Antibody Fv edits against a Bacillaceae PqqD family protein

Target, a PqqD family protein from Bacillaceae: MAIKINKHIIFHEEKNESMLINFVDNYMIGLDQVSTLIWKELMKDRDEIEIINYLAEKYQEDKKLLYKDVKEFLNDLEQAGVIKK

Starting Fv, numbered sequentially along each chain: VH: QVQLVQSGAEVKKPGASVKVSCRASGYTFTLYNISWVRQAPGQGLEWMGWILPAYGITDYSQKLQGRVTMTTDTSTNTVYMELRTLQSDDTAVYYCARQDPIYDIRTGDYYKDVWGQGTTVTVSS VL: DVVMTQSPLSLPVTLGQPASISCRSSQSLVDFFGFNRLNWFQQGPGQSPRRLIYKASTRDSGVPDRFSGSGSGTDFTLKISRVEAEDVGVYYCMQMLRPPHTFGGGTKVEIK

In silico complex, binder last:
């Protein structure tokens, strides 16, 4: 299932820091390294499972830990109106 | 570590303009809003507006719309606030600040608040 | 604009006694994440403002635990459990939910 990104969200990355910016709705969300990786996969139109599988293989990470991180991040984003599942 | 250092005091006549600088260090300058807040003698704090340096996006208080311009020079990590058509009631201390509008999704906390030392602008005939 | 109303305007307090400052907003300050975008600032004589509390109740680092914030929605309180000489100054609440960001009128705390 495709995840839809709110059209007012701008992604900005500089010097190992990144954030999501919604100047229309007046909020900004700072992203850590893991959240940044997840967001970059979202921008490629990947769903939750595709993101988990890709990151686990590419970075040799535990799928159980990634599942937790991805799910929590996406739920936070949905609650904030950044995405729609 | 995180610092905002402002330009020195200014004395101006009514009708003139003033341009106050605010130089940032110790963080990724372009990512965070810089707000300007002023305080007339013996008075409270008044928000003037803010700028997001990465995009030059500004939002000004309606009271000051048309008289205030905020700009950046990313090569020097500096924000400028220019206030035109000065009147005596513009006499105040002007502060730049990195205020906490940014939610940090990793920690659930807001980013730390940092203020410049203030710039006194006196408007007198 | 969101109007912030502080009371009292002046608060003389005996050293070692508690102090309480009220702040009311004209509309709810709850953001998308369910946090109250209400900050408390302290400004000592001749100094820049210093944030004490953000998200209505979270103390900034280095702020003594005698300072506490409470409240939600439109009604907020800053408490100082035992006032010390260094606490003299003006206290401001500030909403950061919507531009223009607005401050309360301030509460001058002084030792009597």
């Amino acid at each position: 299932m495709a995840i839809k990104i709110n059209k007012h969200i701008i992604f900005h990355e500089e010097k190992n820091e990144s954030m999501l910016i919604n100047f229309v709705d007046n909020y900004m969300i700072g992203l850590d390294q893991v959240s940044t990786l997840i967001w970059k996969e979202l921008m490629k139109d990947r769903d939750e499972i595709e993101i988990i599988n890709y990151l686990a293989e590419k970075y040799q990470e535990d799928k159980k830990l990634l599942y937790k991180d991805v799910k929590e991040f996406l739920n936070d984003l949905e609650q904030a109106g950044v995405i729609k599942k | 570590q995180v610092q905002l250092v402002q330009s020195g005091a200014e004395v101006k006549k009514p009708g003139a303009s003033v341009k106050v600088s605010c130089r940032a260090s110790g963080y990724t300058f372009t990512l965070y809003n810089i707000s300007w807040v002023r305080q007339a003698p013996g008075q409270g704090l008044e928000w003037m507006g803010w700028i997001l340096p990465a995009y030059g996006i500004t939002d000004y208080s309606q009271k000051l719309q048309g008289r205030v311009t905020m700009t950046t020079d990313t090569s020097t990590n500096t924000v400028y606030m220019e206030l035109r058509t000065l009147q005596s009631d513009d006499t105040a201390v002007y502060y730049c600040a990195r205020q906490d509008p940014i939610y940090d999704i990793r920690t659930g906390d807001y980013y730390k608040d940092v203020w410049g030392q203030g710039t006194t602008v006196t408007v007198s005939s | 604009d969101v109007v912030m109303t502080q009371s009292p305007l002046s608060l003389p307090v005996t050293l070692g006694q508690p102090a309480s400052i009220s702040c009311r907003s004209s509309q709810s300050l709850v953001d998308f994440f369910g946090f109250n975008r209400l900050n408390w600032f302290q400004q000592g004589p001749g100094q820049s403002p210093r944030r004490l509390i953000y998200k209505a109740s979270t103390r900034d680092s280095g702020v003594p635990d005698r300072f506490s914030g409470s409240g939600s929605g439109t009604d907020f309180t800053l408490k100082i459990s035992r006032v010390e000489a260094e606490d003299v100054g003006v206290y401001y609440c500030m909403q950061m939910l919507r531009p223009p960001h607005t401050f309360g009128g301030g509460t001058k705390v002084e030792i009597k």

All structures and binding effects here were computed with a model rather than measured.

1. Heavy-chain T58S ranked worse than the starting design. T58, in CDR-H2, had no lasting contact with the target, and the variant could not be placed reliably, so the contacts left the cost of losing a methyl group unexplained.

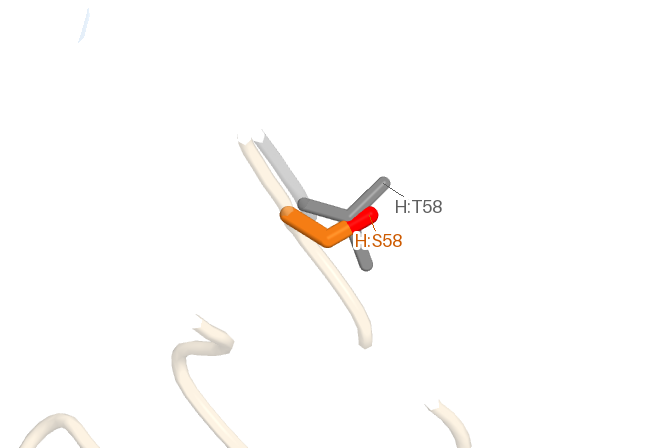
Heavy-chain T58S overlaid on the earlier pose, with the old side chain gray, the new one orange and no target residues (blue in other close-ups) near enough to draw. Dashes in these pictures mark polar contacts in a single prediction; a bond that most other predictions lack is treated as absent in the text.

2. Heavy-chain L31M+I57R with light-chain F32R improved predicted binding and became the running best. In CDR-H1, the flexible M31 kept leucine's contacts with target H12, E17 and M19 and added E14 and S18. In CDR-H2, R57 still lay against target F23 but also hydrogen-bonded to its backbone and to N26. In CDR-L1, R32 stayed on target Y27, formed a salt bridge with D25 and swapped packing against A80 for a backbone hydrogen bond. Any of the three could have contributed.

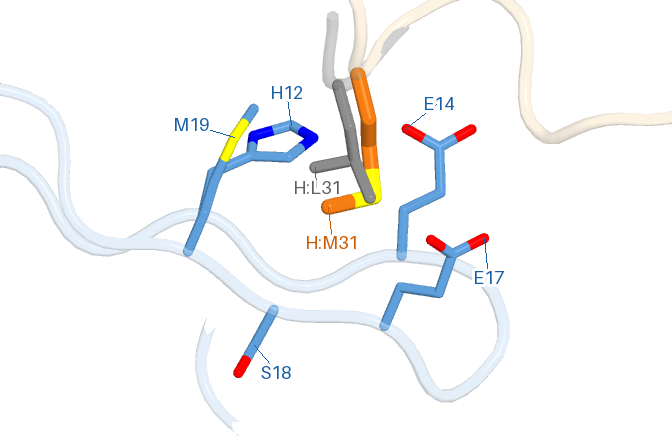
Heavy-chain L31M with target H12, E14, E17, S18 and M19.

3. Light-chain R98Q was predicted to be neutral and was not kept. Neither side chain at this CDR-L3 position held a contact with the target, so the charge appeared dispensable.

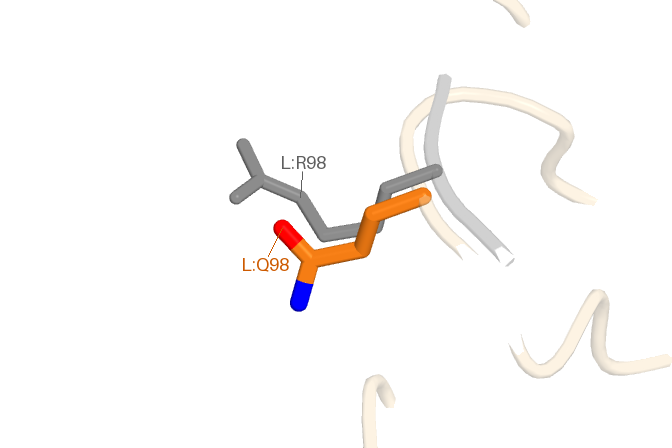
Light-chain R98Q, with no target residue close enough to draw.

4. For light-chain P99Y, the predicted effect was negative. Tyrosine rested against target N26 as proline had, and heavy-chain R106 even gained a salt bridge with target D32. The contacts did not explain the drop, though proline may have helped hold CDR-L3 in shape.

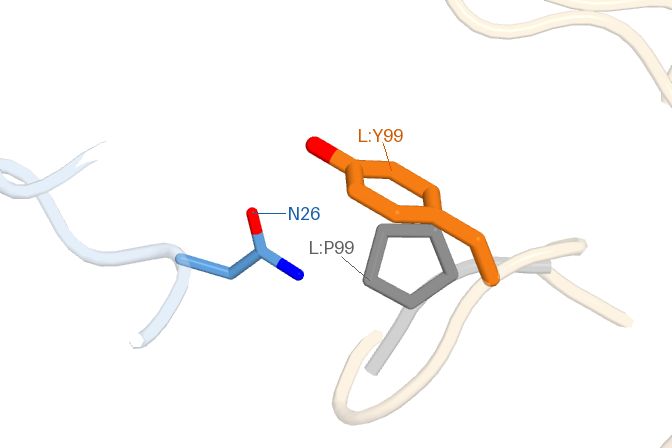
Light-chain P99Y with target N26.

5. Heavy-chain P101L was predicted to be beneficial and joined the running best. Both residues only grazed target M28, so no new contact accounted for the gain. Removing proline's backbone constraint may have let CDR-H3 settle more comfortably.

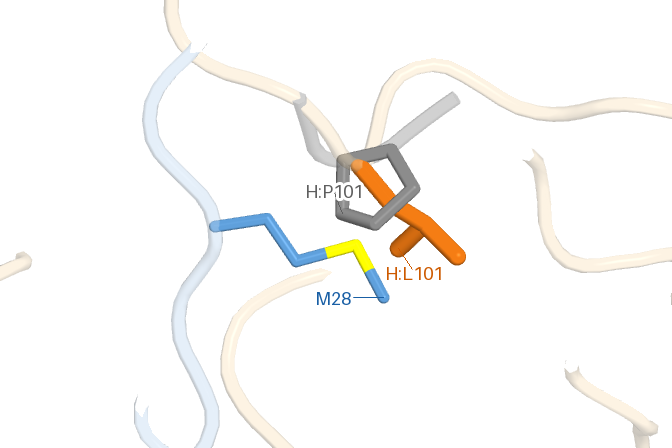
Heavy-chain P101L with target M28.

6. Heavy-chain Y103K with light-chain R98S reduced predicted binding. Y103 had joined CDR-H3 to a target strand through backbone hydrogen bonds with M28 and G30, whereas K103 merely brushed G30 and L31. S98 lost a marginal contact with target N26. Since glutamine had been tolerated at light-chain 98, the lost backbone pairing was the likelier cause, though it was not isolated.

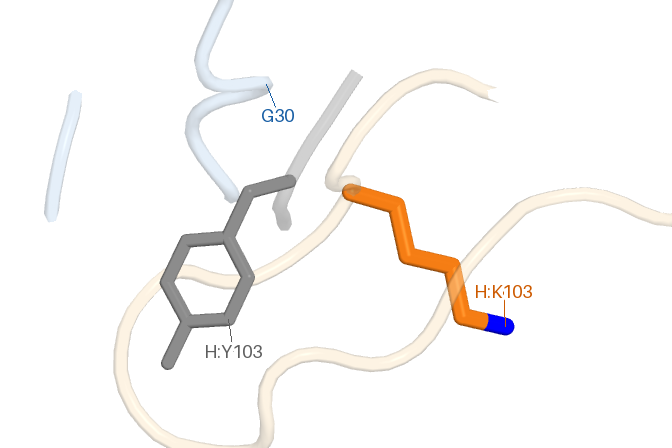
Heavy-chain Y103K with target G30, the old binder overlaid on the new pose.

7. Heavy-chain D104T with light-chain P99Q ranked worse than the running best. T104 sat more closely against target G30 than aspartate had, but Q99 loosened the contact with target N26. Heavy-chain L52 and I105 also lost target M28 and F73, respectively. This again suggested a preference for proline at light-chain 99, although either edit could have been responsible.

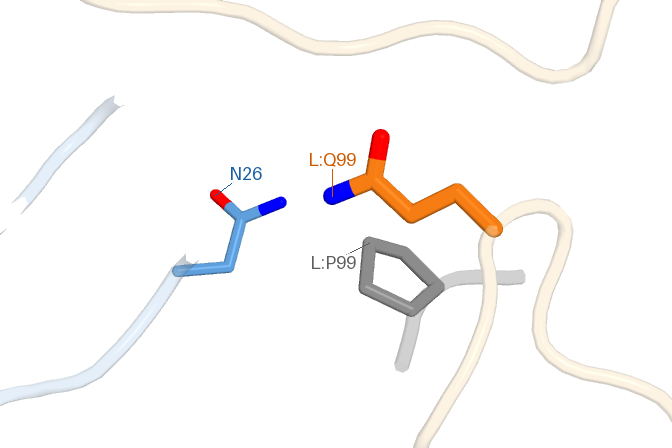
Light-chain P99Q with target N26.

8. With heavy-chain R57K+Y111G, predicted binding was essentially unchanged, and neither edit was kept. Lysine lay against target F23 much as arginine did in the running best, probably through its aliphatic stem. Glycine at 111, in CDR-H3, gave up only a glancing contact with target G30.

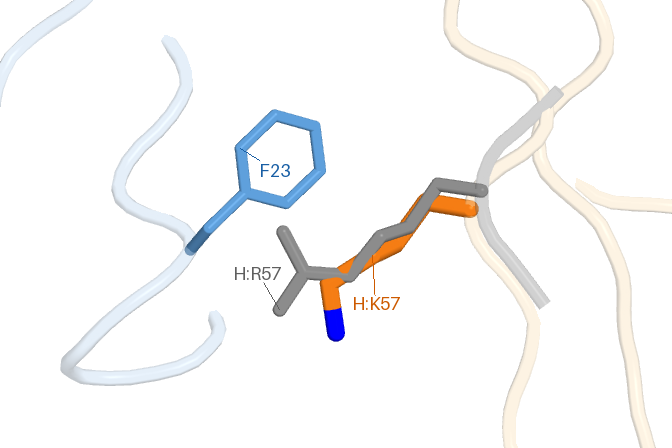
Heavy-chain R57K with target F23.

9. Heavy-chain Y103W was predicted to be deleterious. Tryptophan preserved the backbone bonds to target M28 and G30 and added packing against I29. Heavy-chain Y55 also reached target I10, and light-chain R37 and L97 hydrogen-bonded to target N26. These additions did not explain the result, and showed that a richer interface need not rank better.

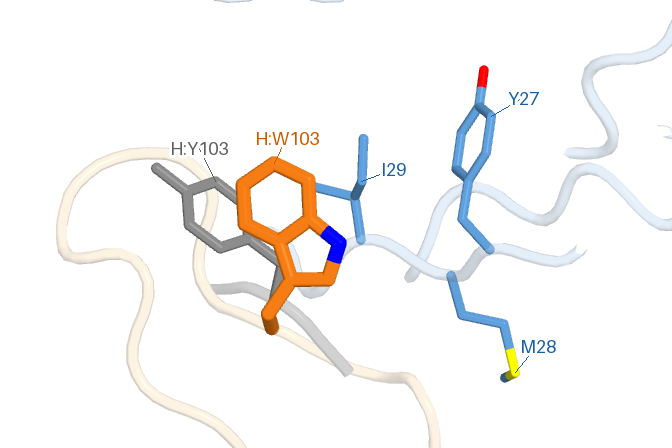
Heavy-chain Y103W with target Y27, M28 and I29.

10. Heavy-chain I105R sharply reduced predicted binding. This CDR-H3 isoleucine had nestled among target I29, F73, D76 and L77, a mostly hydrophobic patch between strand and helix. Arginine kept F73, formed salt bridges with D32 and D76, and hydrogen-bonded to S35 and the G30 backbone, but left I29 and L77. Heavy-chain M31 and light-chain P99 also lost target E14 and N26, respectively. The new polar bonds apparently could not replace buried hydrocarbon.

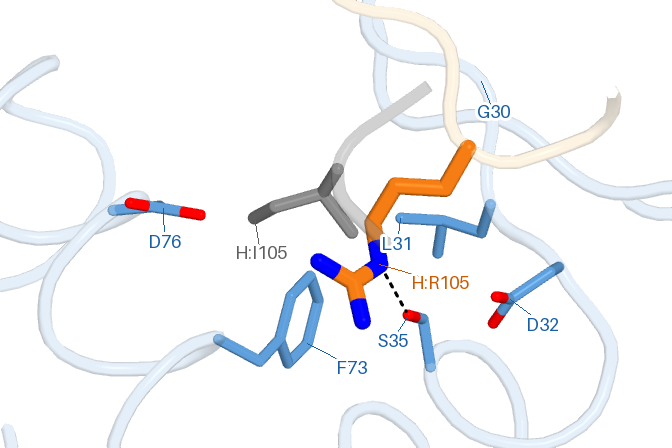
Heavy-chain I105R with target G30, L31, D32, S35, F73 and D76, the old binder overlaid on the new pose.

11. Heavy-chain D104I+R106Y+Y111L, all in CDR-H3, had a negative predicted effect. R106 had formed a salt bridge with target D32 and a hydrogen bond to the D69 backbone, and tyrosine traded both for contact with F73. I104 pressed against target G30, L111 lost its faint contact there, and light-chain P99 came off target N26. Removing a positive charge beside an acidic residue was a plausible cause, but the edits were not separated.

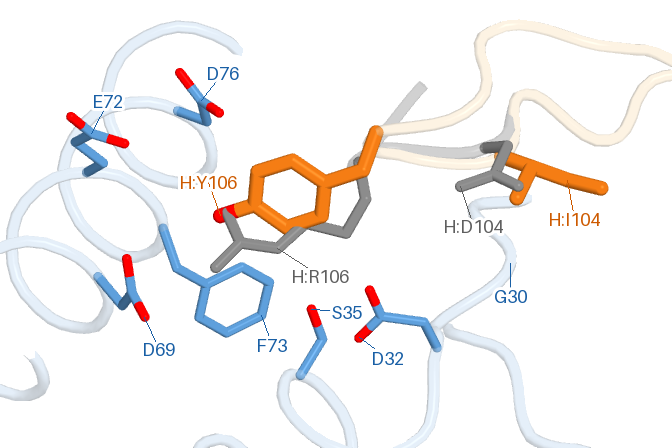
Heavy-chain R106Y+D104I with target G30, D32, S35, D69, E72, F73 and D76.

12. Heavy-chain N33P with light-chain D31N+F35D was predicted to be advantageous and became the running best. In CDR-H1, N33 had only skimmed target M28, whereas proline's nonpolar ring settled against it. Heavy-chain L52 shifted from target M28 to M19. Neither CDR-L1 position engaged the target before or after. P33 offered the most visible explanation, but indirect light-chain effects remained possible.

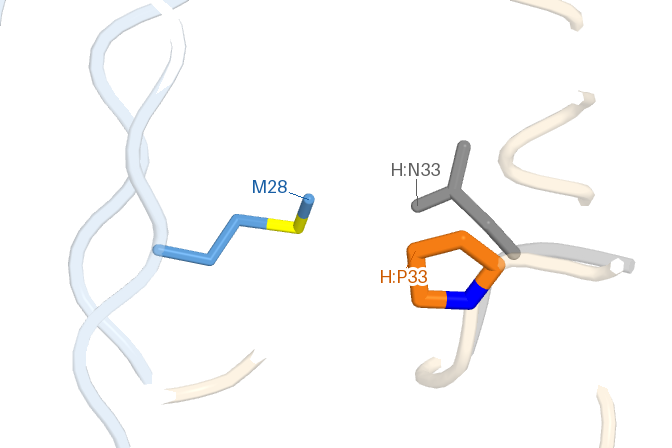
Heavy-chain N33P with target M28.

13. Heavy-chain L52E with light-chain R32F+F33H ranked far worse. E52 kept target F23 and exchanged M19 for M28, placing a charge among hydrophobic side chains. F32 contacted target Y27, I29 and A80 but lost arginine's hydrogen bond to the A80 backbone. H33 let go of target I29 and A80, which phenylalanine had covered. Heavy-chain M31 also lost target E14, and heavy-chain Y55 lost its hydrogen bond to target H12. Adding polarity at two nonpolar contacts probably hurt, though no single edit could be blamed.

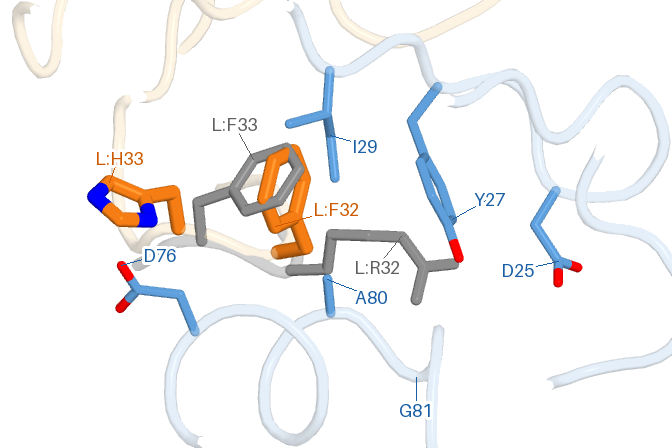
Light-chain R32F+F33H with target D25, Y27, I29, D76, A80 and G81.

14. Heavy-chain P33K+D104E with light-chain F33Q was predicted to be severely damaging. No reliable pose emerged, so the new contacts were unknown. The edits removed the proline against target M28 and the phenylalanine against target I29 and A80, and lengthened an acid near target G30. Polar replacements at the two hydrophobic sites were the natural suspects.

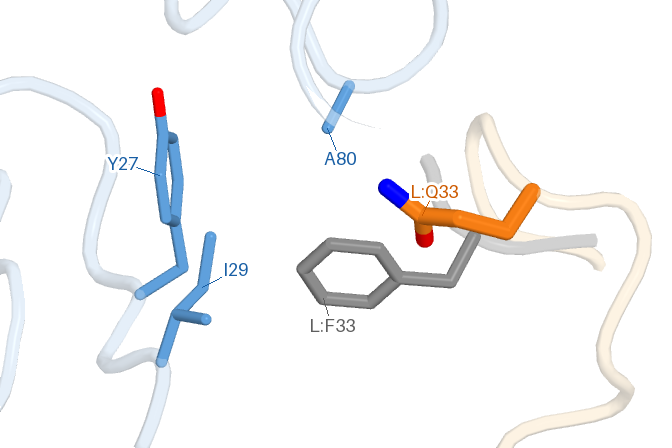
Light-chain F33Q overlaid on the earlier pose, with target Y27, I29 and A80.

15. Light-chain T58S was predicted to be tolerated but was not carried forward. This CDR-L2 position stayed clear of the target with either residue. Heavy-chain R106 lost some packing against target D32 at no evident cost.

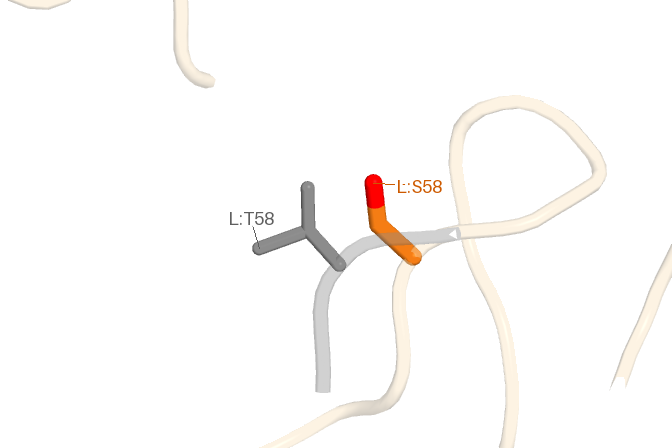
Light-chain T58S, with no target residue close enough to draw.

16. Predicted binding was greatly reduced by heavy-chain T30Y+L101A with light-chain F33S. Previously, T30 had hydrogen-bonded to target E14, L101 had lightly touched target M28, and F33 had covered target I29 and A80. The variant's placement was too uncertain to interpret. Every design replacing light-chain F33 had fallen steeply, suggesting that its ring mattered, although other edits always came with it.

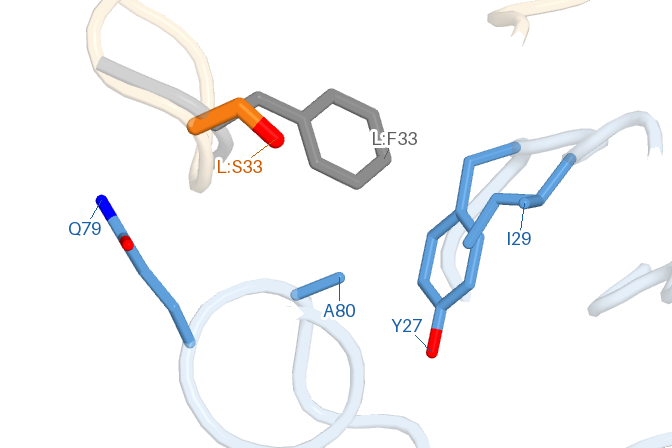
Light-chain F33S with target Y27, I29, Q79 and A80.

17. Heavy-chain Q99L+Y111G ranked better and was kept. Position 99, in CDR-H3, made no stable target contact with either residue, and G111 lost a slight one with target G30, so the contacts did not explain the gain. Y111G had been part of a neutral pair in design 8, hinting that L99 helped, perhaps by supporting the loop, but that was on a different background.

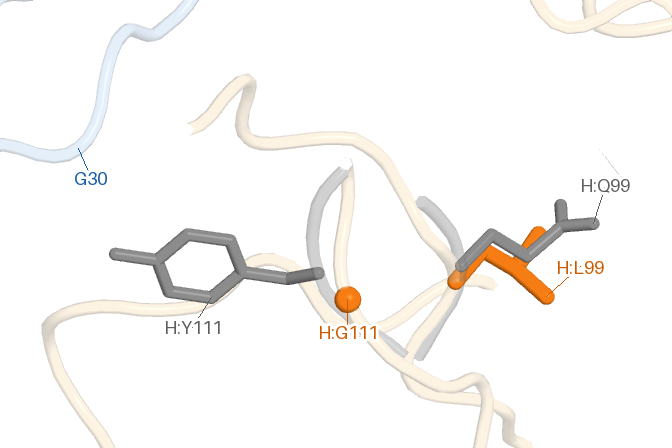
Heavy-chain Y111G+Q99L with target G30.

Design 17 was the overall best, ranking far better than the start with a confidently predicted interface. It carried heavy-chain L31M+N33P+I57R+Q99L+P101L+Y111G and light-chain D31N+F32R+F35D.

Final sequence: VH: QVQLVQSGAEVKKPGASVKVSCRASGYTFTMYPISWVRQAPGQGLEWMGWILPAYGRTDYSQKLQGRVTMTTDTSTNTVYMELRTLQSDDTAVYYCARLDLIYDIRTGDYGKDVWGQGTTVTVSS VL: DVVMTQSPLSLPVTLGQPASISCRSSQSLVNRFGDNRLNWFQQGPGQSPRRLIYKASTRDSGVPDRFSGSGSGTDFTLKISRVEAEDVGVYYCMQMLRPPHTFGGGTKVEIK

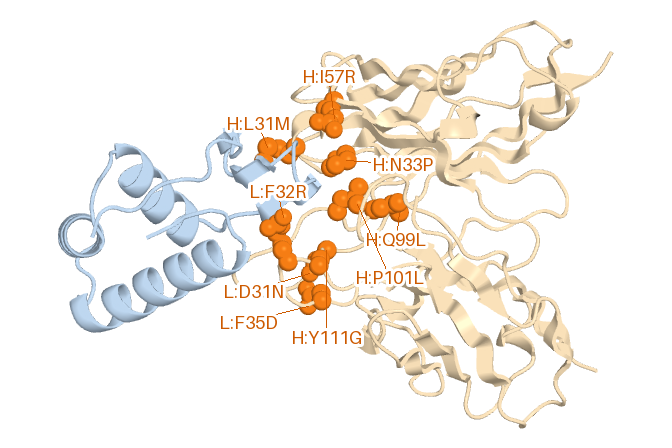
The final complex, with the target pale blue, the binder pale orange and side chains that differ from the start as orange spheres.

For this target, the predictions favored a CDR-H3 paired by its backbone with target M28 and G30, with tyrosine at heavy-chain 103. They also favored hydrophobic cover on both sides of target I29: heavy-chain I105 toward target F73 and L77, and light-chain F33 toward target A80. In the best design, heavy-chain M31, P33, L52 and Y55 covered the target's strand face around H12, M19, F23 and M28, where arginine or lysine seemed acceptable at heavy-chain 57.

Polar partners appeared best suited to the acidic rim: heavy-chain T28, T30 and Y32 for target E14 and E17, heavy-chain R106 for target D32, and light-chain R32 for target D25. Leucine at heavy-chain 101 and proline at light-chain 99 were preferred for less obvious reasons. The predictions argued most directly against arginine at heavy-chain 105, tryptophan at heavy-chain 103, tyrosine at light-chain 99 and serine at heavy-chain 58. From combined edits only, they also discouraged polar residues at light-chain 33 and charges at heavy-chain 33 and 52.